Client: The target is bacteriohemerythrin: MQQKYINWDEKFSVHVEIIDSQHKKLFESINTLLQLMEKEIIIEDLEEILDDMFDYFDYHFSSEEKLIKKHPEFEHHRQRHLEFINNVKEYNNKFLAKDPEIIAEKMFVFLSEWLQNHILREDRYSFDYLQKHNLLKDEA

The starting minibinder is: NLEAQHHFMMMKIFDAEEKVGFLNFVVKLFKSSVSEGDKEKLKIAEEILEEIAVIQEKLASIREKIEKLQ

Structure prediction before any mutation:
Amino acid sequence: MQQKYINWDEKFSVHVEIIDSQHKKLFESINTLLQLMEKEIIIEDLEEILDDMFDYFDYHFSSEEKLIKKHPEFEHHRQRHLEFINNVKEYNNKFLAKDPEIIAEKMFVFLSEWLQNHILREDRYSFDYLQKHNLLKDEA
Amino acid sequence: NLEAQHHFMMMKIFDAEEKVGFLNFVVKLFKSSVSEGDKEKLKIAEEILEEIAVIQEKLASIREKIEKLQ
Repeated sequence: MQQKYINWDEKFSVHVEIIDSQHKKLFESINTLLQLMEKEIIIEDLEEILDDMFDYFDYHFSSEEKLIKKHPEFEHHRQRHLEFINNVKEYNNKFLAKDPEIIAEKMFVFLSEWLQNHILREDRYSFDYLQKHNLLKDEA
Repeated sequence: NLEAQHHFMMMKIFDAEEKVGFLNFVVKLFKSSVSEGDKEKLKIAEEILEEIAVIQEKLASIREKIEKLQ
């Protein structure tokens, strides 16, 4: 099955410019996996791309967590970020040397679905709640 | 209050959907690593993926119903 690039559009907006910008960069990073898969995969390039992407996820989660700190379910949201990134890194490390083309394909599909769903569901509900209760302005 | 309880329910169903999605990913990786000659492991992995798909469909139905409680 041929994979398609993922495209950011306004339905993914959480109405916070810095976070929307970081989500766009994550879309671009995930699409780089697909670009890499369109040619012969060099393991070192794949490893570097995935490591950089996971580092950017960590950076992005940290930025998001600073903004959502007053949310009643903040600790649960933070724990989901930690579980996601640690699990993905662990499984990537386990399978990367065995078959880089398989890990690249499965990782692209998983990350693209996870990111889009996470933004549309948990992120949007969290930021909507914070905005409705005037809890985002404390950082300004 | 009811808004906070509704938000809590939404967060819980999202969490369940994410965990099942990650399990789906792990099973797909396992299946891809299994030798084509190991037909028993391939069949079991396929059965697990089929059951996960049913669970995902039911979780989506539950999420839609929780959204209607809003």

Consultant: Every structure and binding outcome here is computed, not measured.

Client: Is binding gained or reduced with E17H+F25I in the binder?

Consultant: Reduced, and sharply, in the prediction. Binder E17 forms a salt bridge with target R121, while F25 lies against target K106, M107 and F110. The mutant cannot be placed with confidence, so its contacts are unknown. Losing either the negative charge or the broad aromatic ring could be responsible.

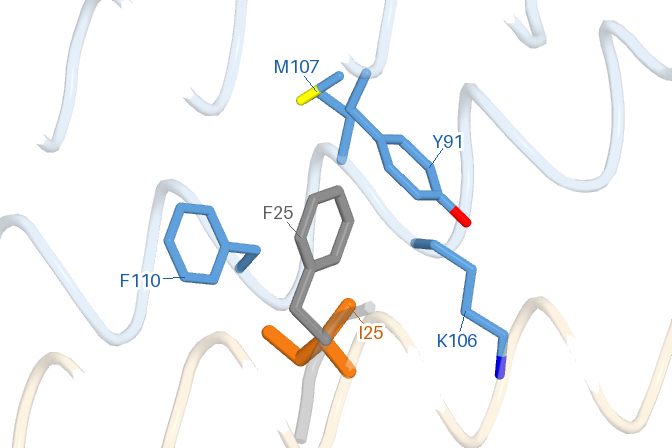
F25I near target Y91, K106, M107 and F110, with the old side chain gray, the new one orange and the target's residues blue. Only one of the repeated predictions is pictured each time, with dashes for its possible hydrogen bonds; only those that persist from model to model count as bonds in the text.

Client: Would you label E3Q+F14L a gain, a loss or neutral?

Consultant: A predicted loss. Neutral Q3 gives up the salt bridge E3 makes with target K132. F14 spans target R121, E122 and Y125, whereas the smaller L14 reaches only R121. Binder H7 also shifts away from target H71. Both mutations remove contacts, so I can't divide the blame.

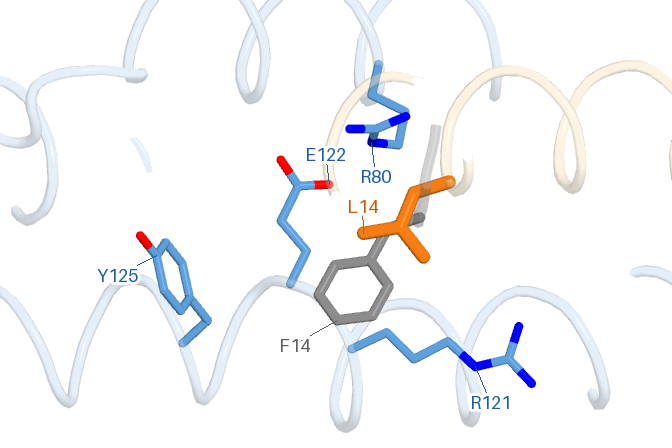
F14L beside target R80, R121, E122 and Y125.

Client: Would the binder do better or worse after N24K?

Consultant: Neither; predicted binding is similar. Position 24 makes no lasting contact with the target as asparagine or lysine, which probably explains why the added charge matters so little. We keep the starting sequence as the working design.

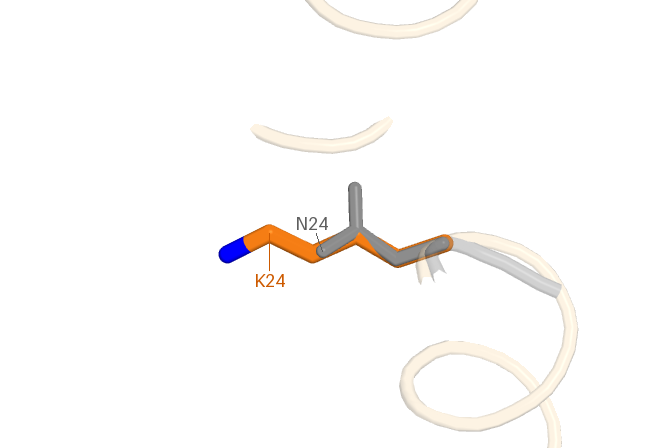
N24K, with no target residue near enough to draw.

Client: Does N1S+H7N leave affinity intact?

Consultant: More than intact: predicted affinity rises greatly, and this candidate becomes the working design. Binder H7 hydrogen-bonds to target H71 and rests against Y125 and Y129; the smaller N7 hydrogen-bonds to Y125 instead. Binder H6 gains a hydrogen bond to that tyrosine too, and E3 settles against target Y129.

The start of the first helix may simply seat better. Position 1 stays clear of the target, making H7N the likelier cause, but no candidate separates the two.

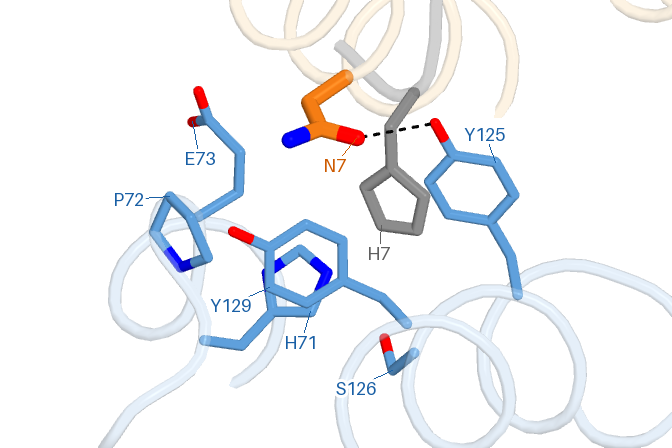
H7N among target H71, P72, E73, Y125, S126 and Y129.

Client: True or false: with M10I, the binder no longer binds as well as the working design.

Consultant: True, it is predicted to bind less well. Both side chains touch target Y125, but with isoleucine, binder H6 loses its hold on that ring and E17 fits less closely against target R121. Isoleucine branches near the backbone and may crowd a spot that flexible methionine fits.

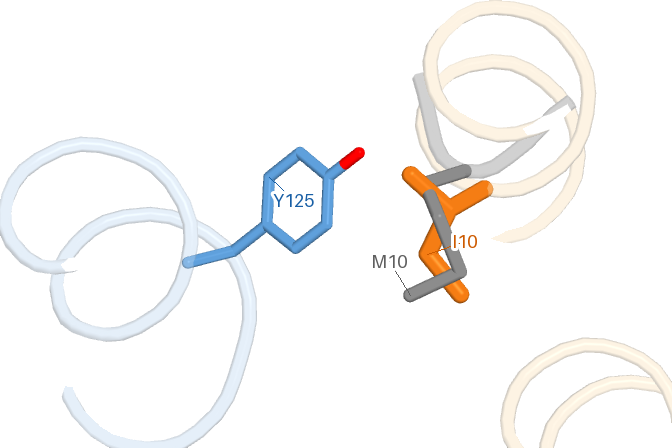
M10I next to target Y125.

Client: Do we gain or lose binding with M11H+S33L?

Consultant: We lose a great deal, according to the prediction. Binder M11 lies across target E73, E122 and Y125, and the shorter, more rigid H11 misses E122. L33 makes fuller contact with target F95 than serine does, but binder L29 loses target K106 and E3 loses target Y129. The added hydrophobic contact doesn't rescue the pair.

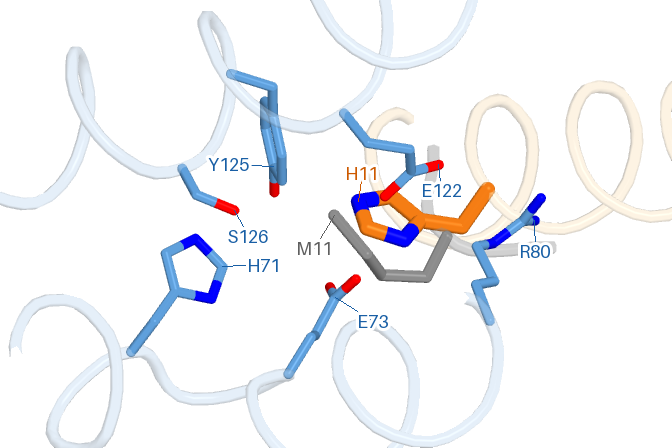
M11H among target H71, E73, R80, E122, Y125 and S126.

Client: Is R63S a gain, a loss or neutral?

Consultant: A loss, as modelled. R63, on the binder's second helix, leans against target R121 despite their shared positive charge. Serine removes that repulsion, but also the contact. Although some contacts appear elsewhere, binder E17 sits less snugly on R121, and K19 loses its salt bridge to target E83. Arginine may offer support that outweighs the cost of its charge.

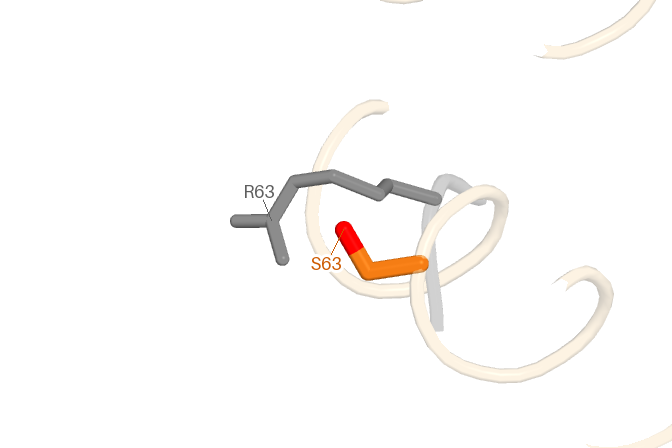
R63S, with the old binder laid onto the new pose and no target residue near enough to draw.

Client: Does the binder fare better or worse after K19L?

Consultant: Much worse, in the model. Binder K19 pairs with the negative charge of target E83, while leucine finds no stable partner. Binder D15 picks up a hydrogen bond to target H76, but H6 lets go of target Y125. I infer that this position needs its charge pair, which a hydrophobic side chain cannot supply.

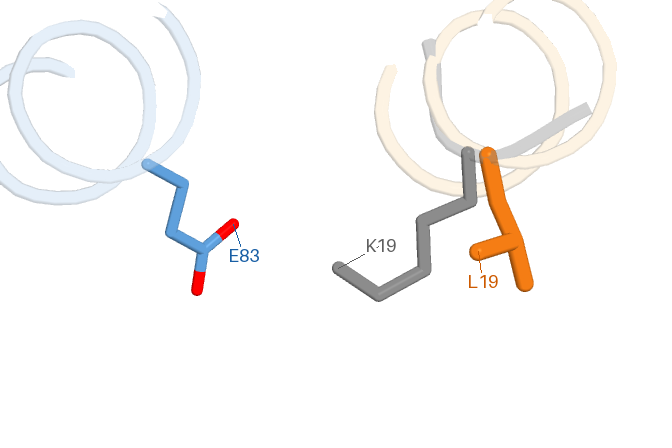
K19L opposite target E83.

Client: Does affinity hold up with F14Y+V26L?

Consultant: No, predicted affinity drops steeply. Y14 keeps the phenylalanine's contacts, adds target R80 and hydrogen-bonds to the backbone of target R121. L26 touches target Y91, as valine does. Binder E17 loses some contact with R121, but the contacts don't explain so large a fall, and either enlarged side chain could be the cause.

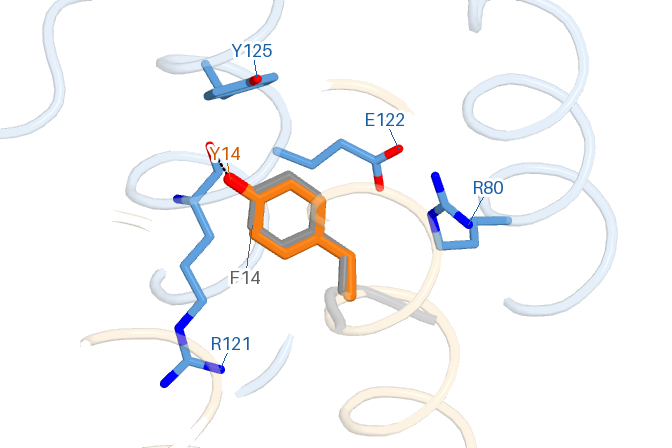
F14Y beside target R80, R121, E122 and Y125.

Client: True or false: F22N+K28Y binds less well than the working design.

Consultant: True, by a wide predicted margin. Binder F22 covers target N87, Y91 and F110, whereas small, polar N22 only grazes N87 and F110. Y28 gains a hydrogen bond and closer contact with target K106, which lysine merely brushes. Uncovering the aromatic patch is the likely cost, though the mutations aren't tested apart.

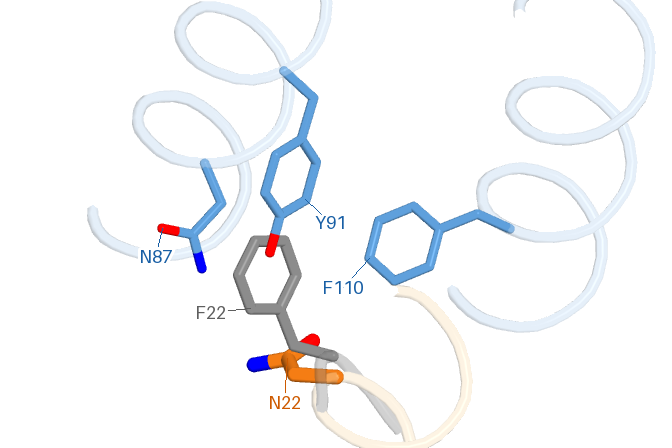
F22N facing target N87, Y91 and F110.

Client: Is binding gained or reduced with E17F?

Consultant: Greatly reduced, the prediction says. Phenylalanine still lies against target R121 but cannot make the glutamate's salt bridge, and neighbouring binder E18 loses its hydrogen bond to target H118. Together with the earlier candidate containing E17H, this suggests that R121 wants an opposite charge here and that contact alone is insufficient.

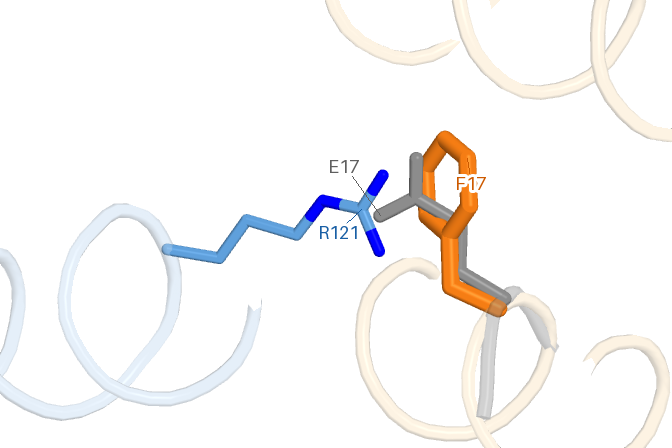
E17F next to target R121.

Client: How would you label R63K: gain, loss or neutral?

Consultant: A large predicted loss. Lysine keeps a positive charge near target R121 without arginine's close fit against it. Binder E18 also loses its bond to target H118. Serine and lysine both forfeit the R121 contact, so arginine's flat end group may be what counts. Lysine perhaps fares worse because it retains the repulsion too.

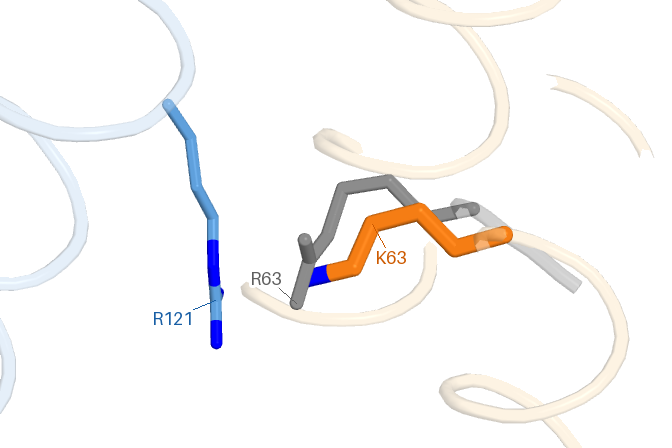
R63K near target R121.

Client: Would the binder bind better or worse after M11Q?

Consultant: Far worse, apparently, as the prediction yields no reliable arrangement of the complex. Binder M11 nestles against target E73, E122 and Y125. Glutamine is similar in length but ends in a polar amide, so the site may depend on methionine's hydrophobic character. Without a trustworthy structure, that stays tentative.

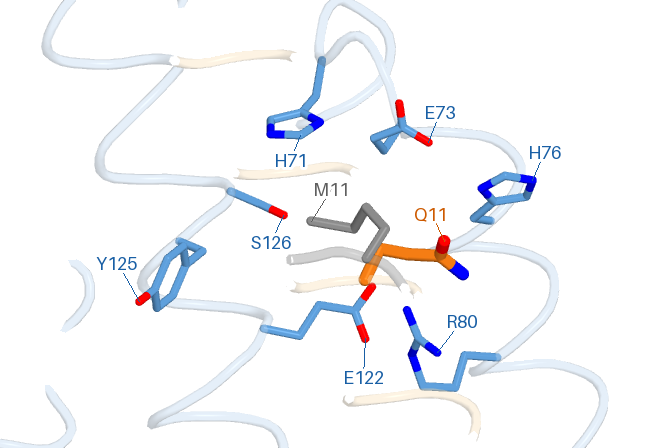
M11Q among target H71, E73, H76, R80, E122, Y125 and S126.

Client: Is affinity preserved with F8R+F25L?

Consultant: No, computed affinity falls a long way. Binder F8 rests on target H76, while R8 only skims target E73. L25 keeps target Y91, K106 and F110 but cannot reach M107 as F25 does. Both candidates that remove the ring at position 25 fare badly, which hints that it matters, though each carries another mutation.

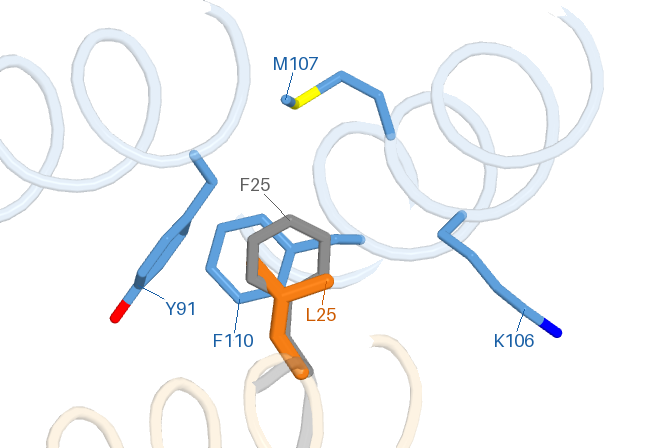
F25L against target Y91, K106, M107 and F110.

Client: True or false: E3L weakens binding.

Consultant: True, as predicted. In the working design, E3 lies against target Y129, forms a salt bridge with K132 and hydrogen-bonds to H133. Leucine retains only a glancing touch on H133, and binder H6 and N7 both lose their hydrogen bonds to target Y125. The acid seems to pin this end of the helix, which also fits the earlier candidate containing E3Q.

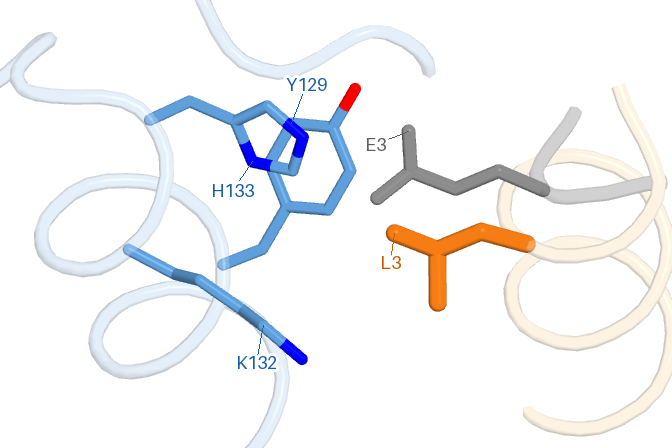
E3L near target Y129, K132 and H133.

Client: Does E18D gain binding or reduce it?

Consultant: It gains predicted binding and is carried into the working design. Binder E18 touches target R80 and hydrogen-bonds to W114 and H118, but sits near the negative target E122. Aspartate, one carbon shorter, keeps the R80 contact and the W114 hydrogen bond while drawing back from E122. Binder F14 also gains contact with R80. The eased repulsion plausibly outweighs losing the H118 bond and some packing against W114.

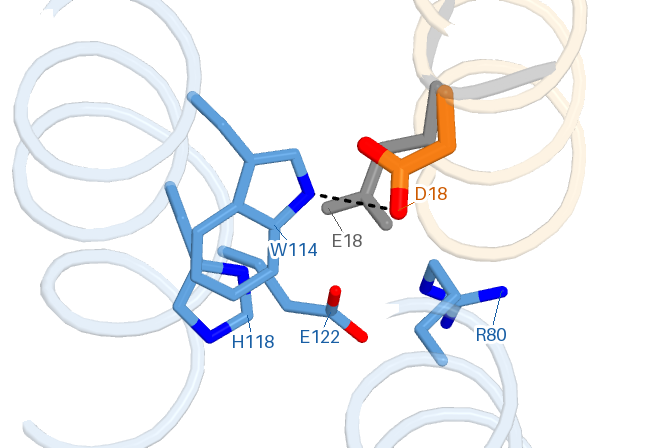
E18D among target R80, W114, H118 and E122.

Client: Gain, loss or neutral for F8K?

Consultant: Neutral in the prediction, so we don't adopt it. F8 now has only marginal contact with target E73, and lysine makes a salt bridge there. Such a pair may earn little if it stays exposed to water. This tolerance also points toward F25L as the trouble in F8R+F25L, although both the substitution and the working design differ.

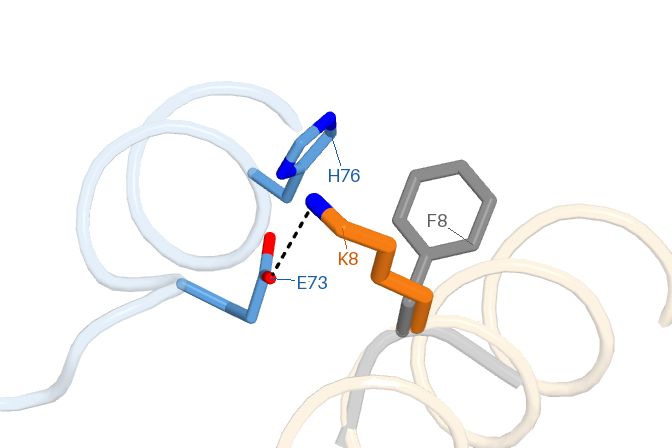
F8K near target E73 and H76.

Client: Is the binder better or worse off with A60E?

Consultant: Neither; binding is expected to be about the same. Position 60 is on the second helix, and neither alanine nor glutamate engages the target, so the new charge presumably has little to act on. The working design keeps A60.

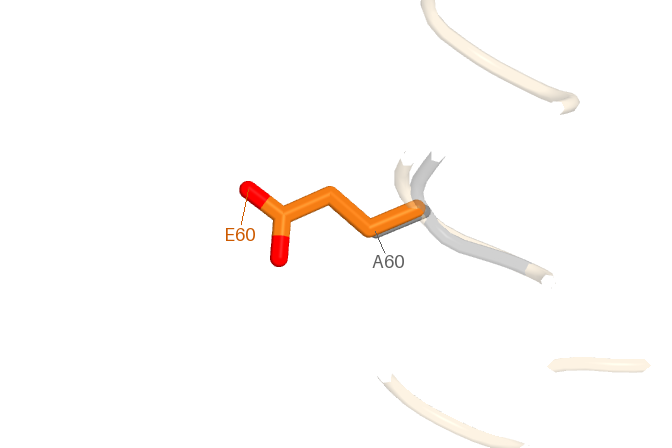
A60E, with no target residue within drawing range.

Client: Does M11R leave affinity intact?

Consultant: No, predicted affinity drops heavily. Here binder M11 touches target E73, H76 and Y125, with a backbone hydrogen bond to R80. Arginine keeps only E73, and binder D18 loses its bond to target W114. Despite the nearby acids, a positive charge doesn't help. Histidine, glutamine and arginine all appear in much weaker predictions, suggesting that this site favors a flexible, nonpolar chain.

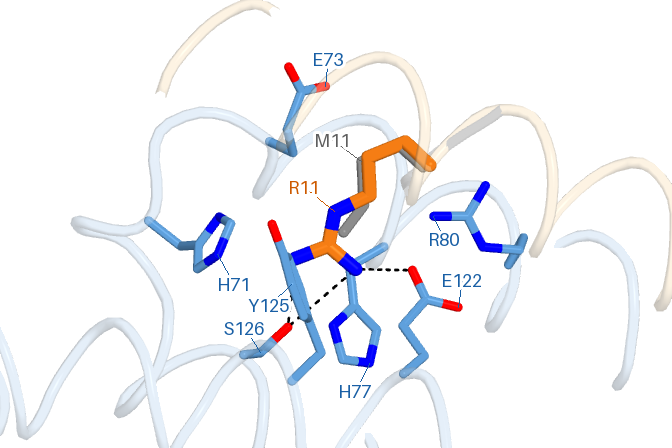
M11R among target H71, E73, H77, R80, E122, Y125 and S126.

Client: Which design comes out best overall?

Consultant: The one carrying N1S+H7N+E18D. It is predicted to bind far better than the start, and its interface is modelled with confidence: SLEAQHNFMMMKIFDAEDKVGFLNFVVKLFKSSVSEGDKEKLKIAEEILEEIAVIQEKLASIREKIEKLQ

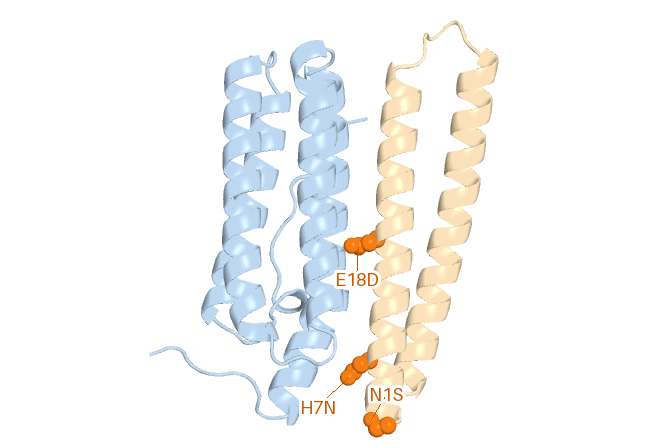
The final complex, with the target pale blue, the binder pale orange and the side chains that differ from the start as orange spheres.

Client: So what does this target want from a binder?

Consultant: The predictions favor one long helix combining nonpolar contacts with well-placed charges. Near its start, binder E3 pairs with target K132, and polar H6 and N7 hydrogen-bond to target Y125. Methionines at binder positions 10 and 11 and the ring of F14 gather around the same tyrosine.

In the middle, they favor binder E17 opposite target R121, K19 opposite target E83, and a short acid at position 18 that reaches target W114 while avoiding E122. Binder D15 pairs with target R80, though it is never varied, and R63 supports the interface from the second helix.

Farther along, binder F22, F25, V26 and L29 cover the hydrophobic patch around target Y91, F95, M107 and F110. Keeping those rings looks prudent, although the evidence comes from paired mutations.

The predictions disfavor polar residues at binder position 11, isoleucine at 10, hydrophobic replacements for the charges at 3, 17 and 19, and serine or lysine at 63. Positions 8, 24 and 60 tolerate the single mutations tried. An extra contact does not by itself improve predicted binding, particularly when established ones loosen elsewhere.